# Mutating a nanobody against a HEPN domain protein

The target is a HEPN domain-containing protein from Thermodesulfobacteriota: MVYYIRAKSYYRYALDLFKDFSKIKGNPSELQKKAKEIFNLGLKAVWALSYVFPPEKPPEFEELWRKTVESLDPDDVGKLEKIKNVIFFEKPEEEKIIENIRLFLEIIKKVLQPIL

The starting nanobody, numbered sequentially along its chain: EVQLVESGGGLVQPGGSLRLSCAASGFTDSAKLSSWVRQAPGKGLEWIGEIYSSGRTNYNPSLKSLVTISRDNSKNTLYLQMNSLRAEDTATYYCTAFNLQEEDDDYLTLYWGQGTTVTVSS

Structure prediction before any mutation:
Amino acid sequence: MVYYIRAKSYYRYALDLFKDFSKIKGNPSELQKKAKEIFNLGLKAVWALSYVFPPEKPPEFEELWRKTVESLDPDDVGKLEKIKNVIFFEKPEEEKIIENIRLFLEIIKKVLQPIL
Amino acid sequence: EVQLVESGGGLVQPGGSLRLSCAASGFTDSAKLSSWVRQAPGKGLEWIGEIYSSGRTNYNPSLKSLVTISRDNSKNTLYLQMNSLRAEDTATYYCTAFNLQEEDDDYLTLYWGQGTTVTVSS
């Protein structure tokens, strides 16, 4: 019950940050930094579904990743891996950052759909 | 350390209006997301709406015409304006805040108030 609200809060906050992307257009470094933040929030939204009581310390990225991948259908796992590479390891154009985060949020929404 | 305290509940006649307040204390910065949730007697939690740090709002579609959420950042206070109240709006109303526990940005915590009770009765 409460952890559904927490999962929704992570997702909703990620959406709000995404809506503000137009305010940082023209600054690719800051846009990519914000994209990484949104990505982590989305993983935390899925991770939050697993816990009635949140742990005292934040989870490591490996745990967030594992919990999210476990929740996806196989086609979306491949897409998520590509999105991660774009956001964290490439130097993409702004348009590619925006598109990949939009796709990411759609994938996360599919996982959260039953509680949205 | 962090506290959310709702106020403004009470008995109101059908068709009336009421404004609830939620005073926040103990936060080092503004909440990233604040919300109102209600629970009618014997029922589950119902999300009413939310307000983001940006000022953007979002509402439960079934309640959108009846409620308005606003915030006064200078007072760290969240408001819920309710109009045209009906008997089915009788509930305990809770505010929530979604904010960082520490400055490291990666661990947001959901805080709850104690609730304030609204009774709509003729």

All structures and binding effects here are computed predictions, not measurements.

## Round 1: Y52E+R56S

In CDR2, Tyr52 lies against the target's Arg12 and Asp16, while Arg56 forms salt bridges with target Asp16 and Asp20. With Y52E+R56S, the predicted result is a looser binder than the starting design, our current lead. No reliable pose emerges, but losing a positive charge and adding a negative one beside these aspartates is probably unfavorable.

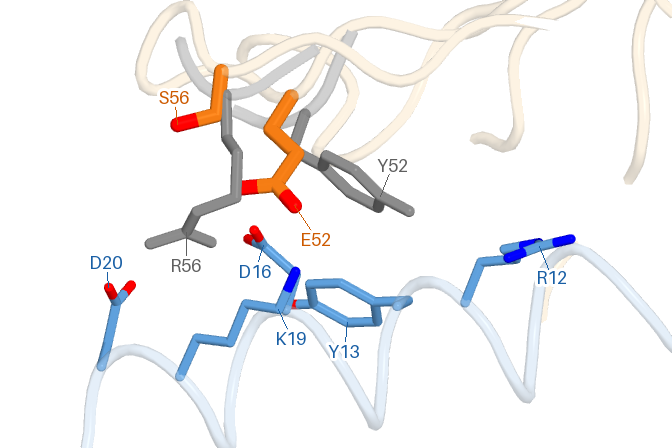
Y52E+R56S overlaid on the earlier pose, with old side chains gray, new ones orange, and target residues, including Arg12, Asp16 and Asp20, blue. Only one of the repeated predictions is pictured each time, with dashes for its possible hydrogen bonds; the text counts only contacts that most of the models share.

## Round 2: F98V+Y107I

In CDR3, Phe98 rests on target Ser9 and Tyr10. Tyr107 touches the target's Trp47 and Pro58 and hydrogen-bonds to its Pro55 backbone. Judged against the current lead, the variant's predicted hold is far looser. Its placement is uncertain; these smaller, beta-branched side chains may fit poorly.

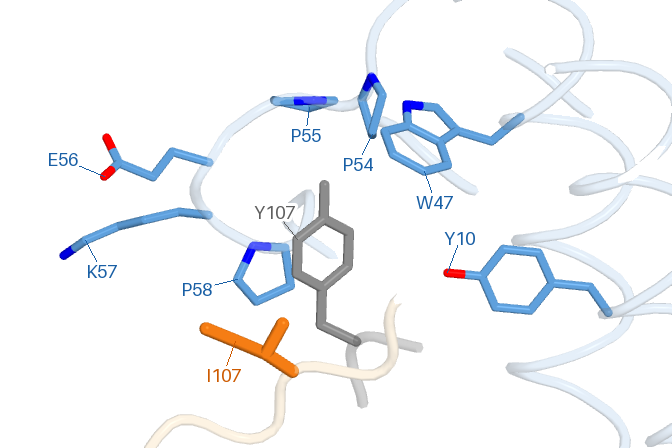
Y107I overlaid on the earlier pose, with target Trp47, Pro55 and Pro58.

## Round 3: Y52K+D106W

Lysine replaces Tyr52 against target Arg12 and Asp16, and tryptophan replaces Asp106, whose backbone hydrogen-bonds to target Lys44. Modelled in complex, the variant seems a much weaker binder. It has no dependable pose. Target Arg12 might repel the lysine, or the tryptophan might disturb CDR3.

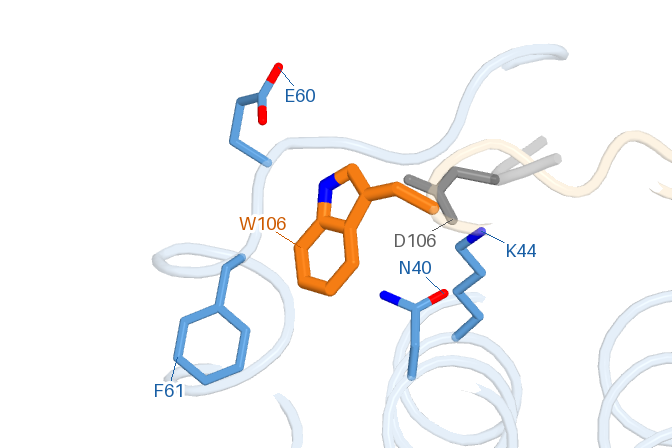
D106W with target Asn40, Lys44, Glu60 and Phe61.

## Round 4: K32Y+F98L

Lys32 in CDR1 leans on target Tyr13, a helical turn from the Ser9 and Tyr10 that binder Phe98 covers. Taken as a pair, the mutations appear to disfavor predicted binding strongly. The new contacts are unresolved, and this round cannot separate the two effects.

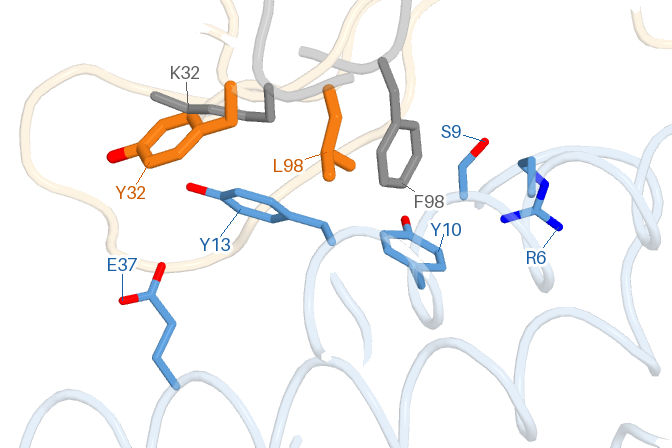
K32Y+F98L with target Ser9, Tyr10 and Tyr13.

## Round 5: Y52K+F98Y

Tyr52, against target Arg12 and Asp16, again becomes lysine, while Phe98, over target Ser9 and Tyr10, gains a hydroxyl. Predicted binding falls far short of the current lead's. No pose is convincing, though both mutations add polar groups that could be costly to bury.

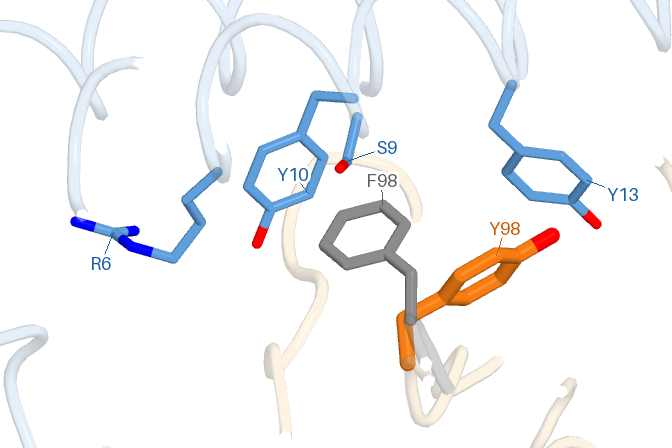
F98Y overlaid on the earlier pose, with target Ser9, Tyr10 and Tyr13.

## Round 6: Y107M+L110T

Binder Tyr107 meets the target loop at Pro55 and Pro58, and binder Leu110 covers target Ile5 and Arg6. This pair is expected to give a looser binder than the current lead. The geometry is unsettled, but methionine lacks tyrosine's hydroxyl, and threonine probably covers the isoleucine less well.

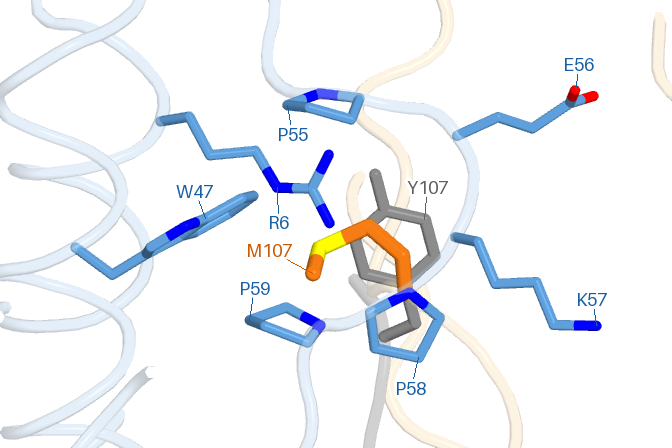
Y107M with target Trp47, Pro55 and Pro58.

## Round 7: F98L+Y107D

Leucine replaces Phe98 over target Ser9 and Tyr10, and aspartate replaces Tyr107 by target Trp47, Pro55 and Pro58. Against the current lead, the predicted hold is firmer, and both mutations carry forward.

The nanobody shifts. Leu98 now meets target Tyr10 and Tyr13, while Asp107 only grazes target Lys44 and Pro58. Framework Leu45 reaches target Val2, and framework Trp47 reaches target Ile5 and Lys8. This added packing may outweigh the lost tyrosine contacts.

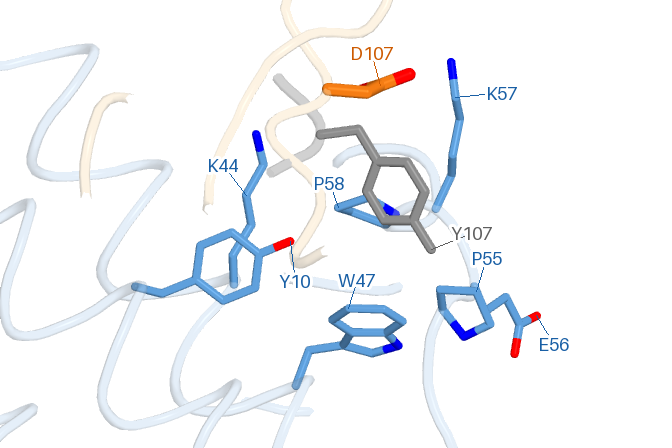
Y107D with target Lys44, Trp47, Pro55 and Pro58.

## Round 8: L98S+T109F

Leu98 sits against target Tyr10 and Tyr13, whereas Thr109, also in CDR3, skims target Tyr10 and the loop from Glu56 to Pro58. The modelled variant seems a much weaker binder than the current lead. It cannot be placed reliably; serine probably sacrifices hydrophobic packing, and phenylalanine may crowd the loop.

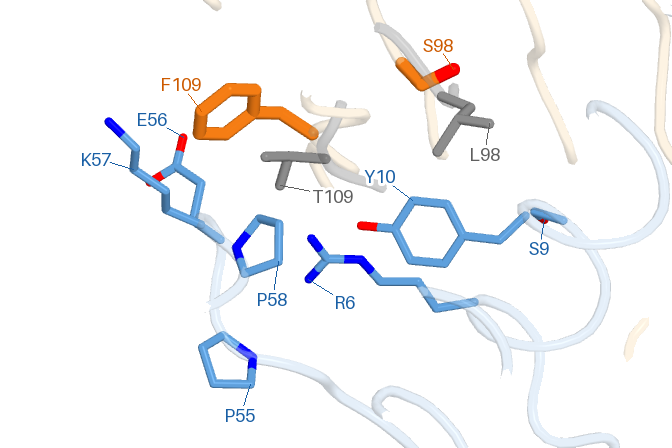
L98S+T109F with target Ser9, Tyr10 and Pro58.

## Round 9: N58E+L110E

Asn58 in CDR2 brushes target Arg12, and binder Leu110 lies on target Ile5 and Arg6. Together, the glutamates are predicted to disfavor binding heavily. No clear pose results, but a carboxylate is plausibly a poor partner for isoleucine, even with arginine nearby.

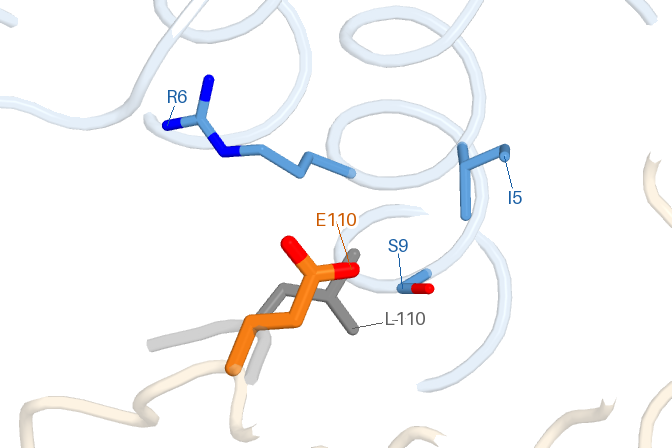
L110E with target Ile5, Arg6 and Ser9.

## Round 10: K32I+L108R

Binder Lys32 and Leu108 both touch target Tyr13, and the Leu108 backbone hydrogen-bonds to target Tyr10. In computed binding, the variant greatly underperforms the current lead. Its contacts are unknown, although both mutations could upset the packing around target Tyr13.

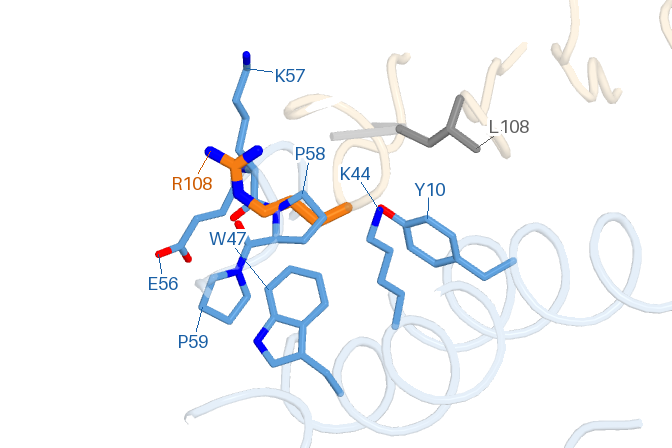
L108R overlaid on the earlier pose, with target Tyr10, Lys44 and Lys57.

## Round 11: K32E+D105Y

Lys32, on target Tyr13, reverses its charge, and CDR3's Asp105, salt-bridged to target Lys57, becomes tyrosine. The predicted result is a far looser binder than the current lead, with no trustworthy pose. Tyrosine cannot keep that salt bridge, though another setback involving Lys32 suggests this lysine matters too.

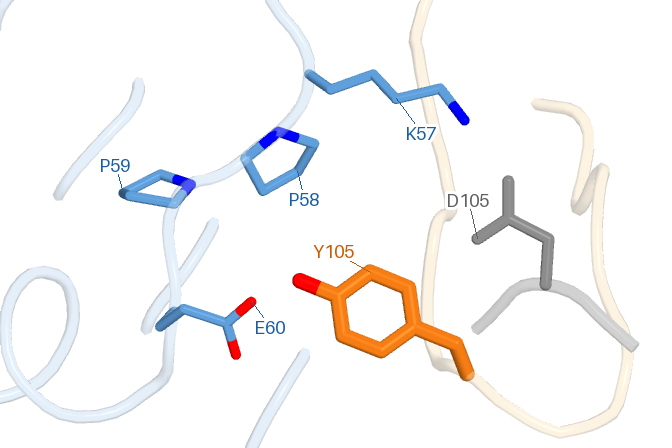
D105Y overlaid on the earlier pose, with target Lys57, Pro58 and Glu60.

## Round 12: D104R+D107Y

In CDR3, Asp104 has no lasting target contact, and Asp107 just reaches target Lys44 and Pro58. Compared with the current lead, the variant's computed hold is firmer, so both mutations stay.

The restored Tyr107 hydrogen-bonds to the target's Pro55 backbone and joins Arg104 against target Pro58. Binder Leu33 gains target Tyr13, and binder Ser54 hydrogen-bonds to target Asp16. Framework Trp47 trades target Ile5 and Lys8 for Arg12, and binder Asp105 loses its salt bridge. Better coverage of the target loop may more than repay that loss.

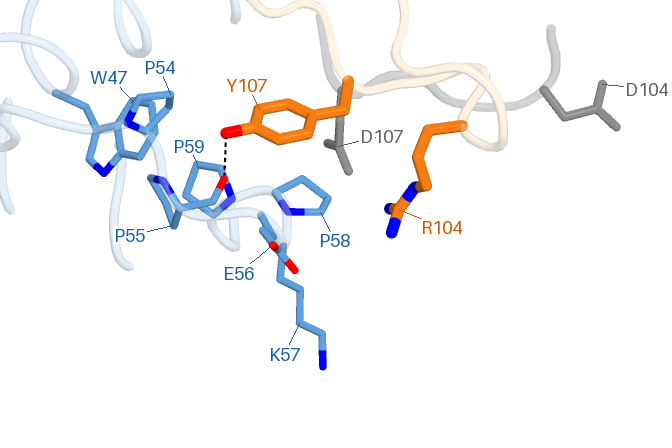
D104R+D107Y with target Pro55, Lys57 and Pro58.

## Round 13: R56S+N58E

Binder Arg56 pairs with target Asp16 and Asp20, hydrogen-bonds to the Asp16 backbone and lies along target Lys19. Binder Asn58 grazes target Arg12. In the modelled complex, the variant seems weaker than the current lead.

Ser56 makes no stable contact, and Glu58 merely brushes target Lys19. Binder Leu98 gains target Ser9, but the Leu33 and Ser54 contacts from round 12 disappear. Losing the salt bridges is the likeliest cost.

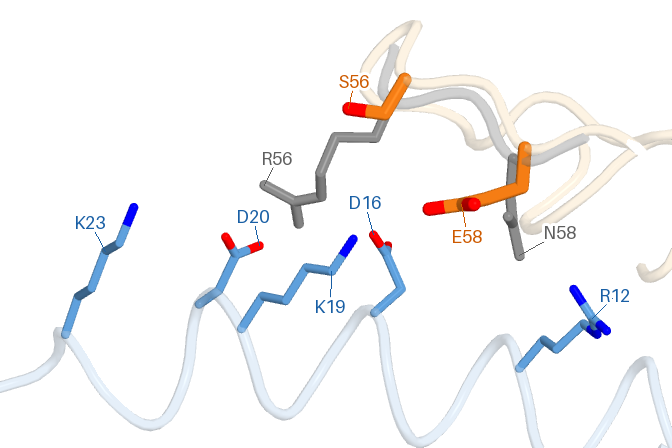
R56S+N58E with target Asp16, Lys19 and Asp20.

## Round 14: K32Y+Y52E

Binder Lys32 and Tyr52 cover one patch of target helix, formed by Arg12, Tyr13 and Asp16. Jointly, these mutations appear to disfavor predicted binding sharply. The pose is undetermined; target Asp16 may repel the glutamate, and K32Y also accompanied the large drop in round 4.

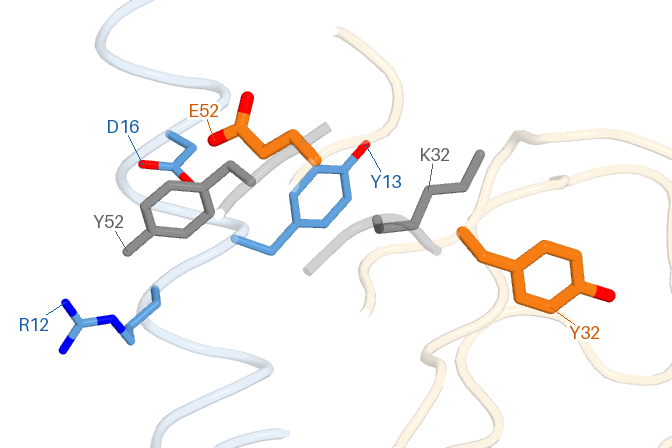
K32Y+Y52E with target Arg12, Tyr13 and Asp16.

## Round 15: R56Q+N58R

Glutamine replaces Arg56, the partner of target Asp16 and Asp20, and arginine replaces Asn58, near target Arg12. Predicted binding trails the current lead's by a wide margin.

The nanobody shifts, and neither new residue engages steadily. Binder Glu50 and Arg104 lose their packing against target Arg12 and Pro58, respectively, and binder Ser54 loses its hydrogen bond. Apparently the arginine's position matters, beyond its charge.

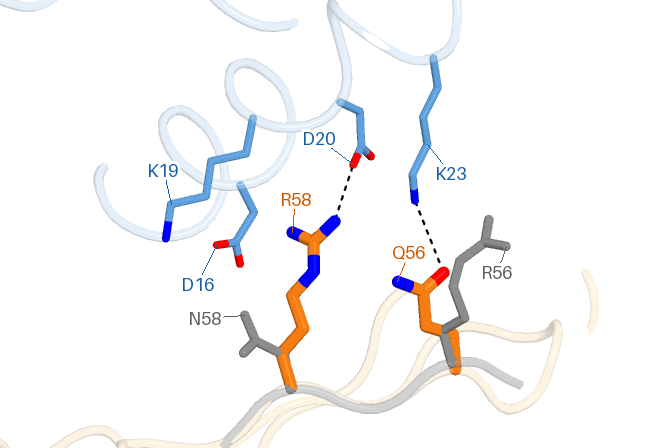
R56Q+N58R, with the old binder overlaid on the new pose, beside target Asp16, Lys19 and Asp20.

## Round 16: Y52M+N99A

Tyr52 rests on target Arg12 and Asp16, while CDR3's Asn99 has no persistent target contact. This combination is predicted to bind more tightly than the current lead and replaces it.

Met52 keeps both neighbors and adds target Tyr13, perhaps because its flexible, uncharged chain molds to the helix. Binder Tyr107 gains packing against target Pro55 and Glu56, while binder Arg104 leaves target Pro58. Ala99 stays unengaged but could influence CDR3's shape, so neither mutation earns sole credit.

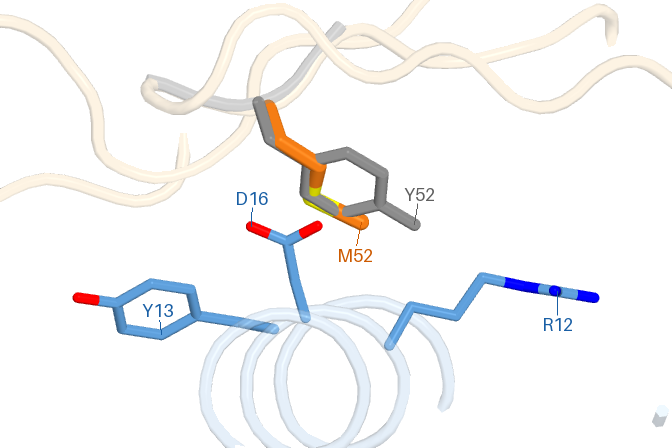
Y52M with target Arg12, Tyr13 and Asp16.

## Round 17: M52L+S54G

Binder Met52 spans target Arg12, Tyr13 and Asp16, and binder Ser54 hydrogen-bonds to that aspartate. The variant's predicted hold is about as firm as that of the current lead, which stays.

Leu52 touches only target Asp16, Gly54 has no stable partner, and binder Arg56 loses its bond to the target backbone. Framework Trp47 gains target Lys8, but the contacts do not fully explain the tie.

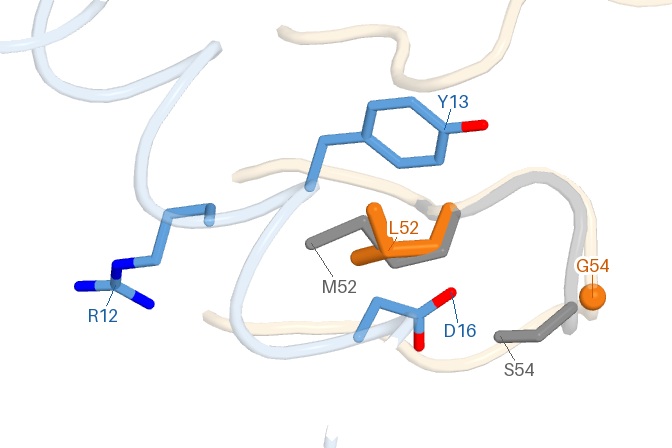
M52L+S54G with target Arg12, Tyr13 and Asp16.

## What the target wants

The best design comes from round 16, carries Y52M+F98L+N99A+D104R, and is predicted to bind far better than the start: EVQLVESGGGLVQPGGSLRLSCAASGFTDSAKLSSWVRQAPGKGLEWIGEIMSSGRTNYNPSLKSLVTISRDNSKNTLYLQMNSLRAEDTATYYCTALALQEERDDYLTLYWGQGTTVTVSS

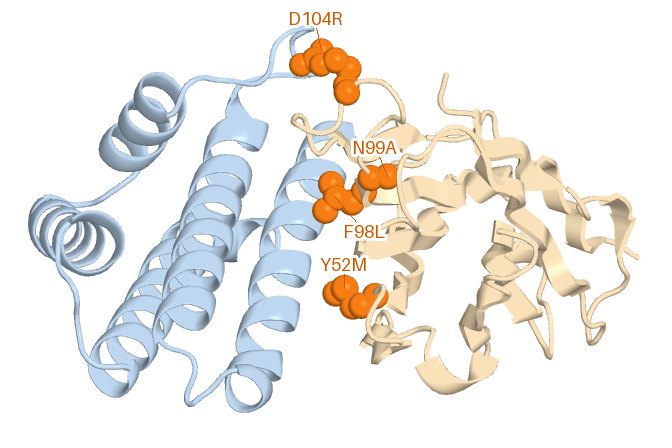
The final complex, with the target pale blue, the binder pale orange and side chains differing from the start as orange spheres.

The predictions favor largely nonpolar packing along the target helix from Val2 to Tyr13. Binder Leu33, Leu98 and Leu108 gather with Lys32 around target Tyr13, while Leu110 and framework Val37, Leu45, Trp47 and Trp112 cover the patch around target Val2 and Ile5.

They also favor matched charges in CDR2: Glu50 for target Arg12, and Arg56 for target Asp16 and Asp20. Position 52 suits an uncharged packing residue such as methionine or leucine. Binder Tyr107 covers the target's proline-rich loop, although a shifted pose manages without it.

The predictions argue against charge at binder positions 52 and 108, polar residues at 98 and 110, and replacing Lys32 or Arg56. Because every mutation comes paired with another, these single-position preferences remain inferences.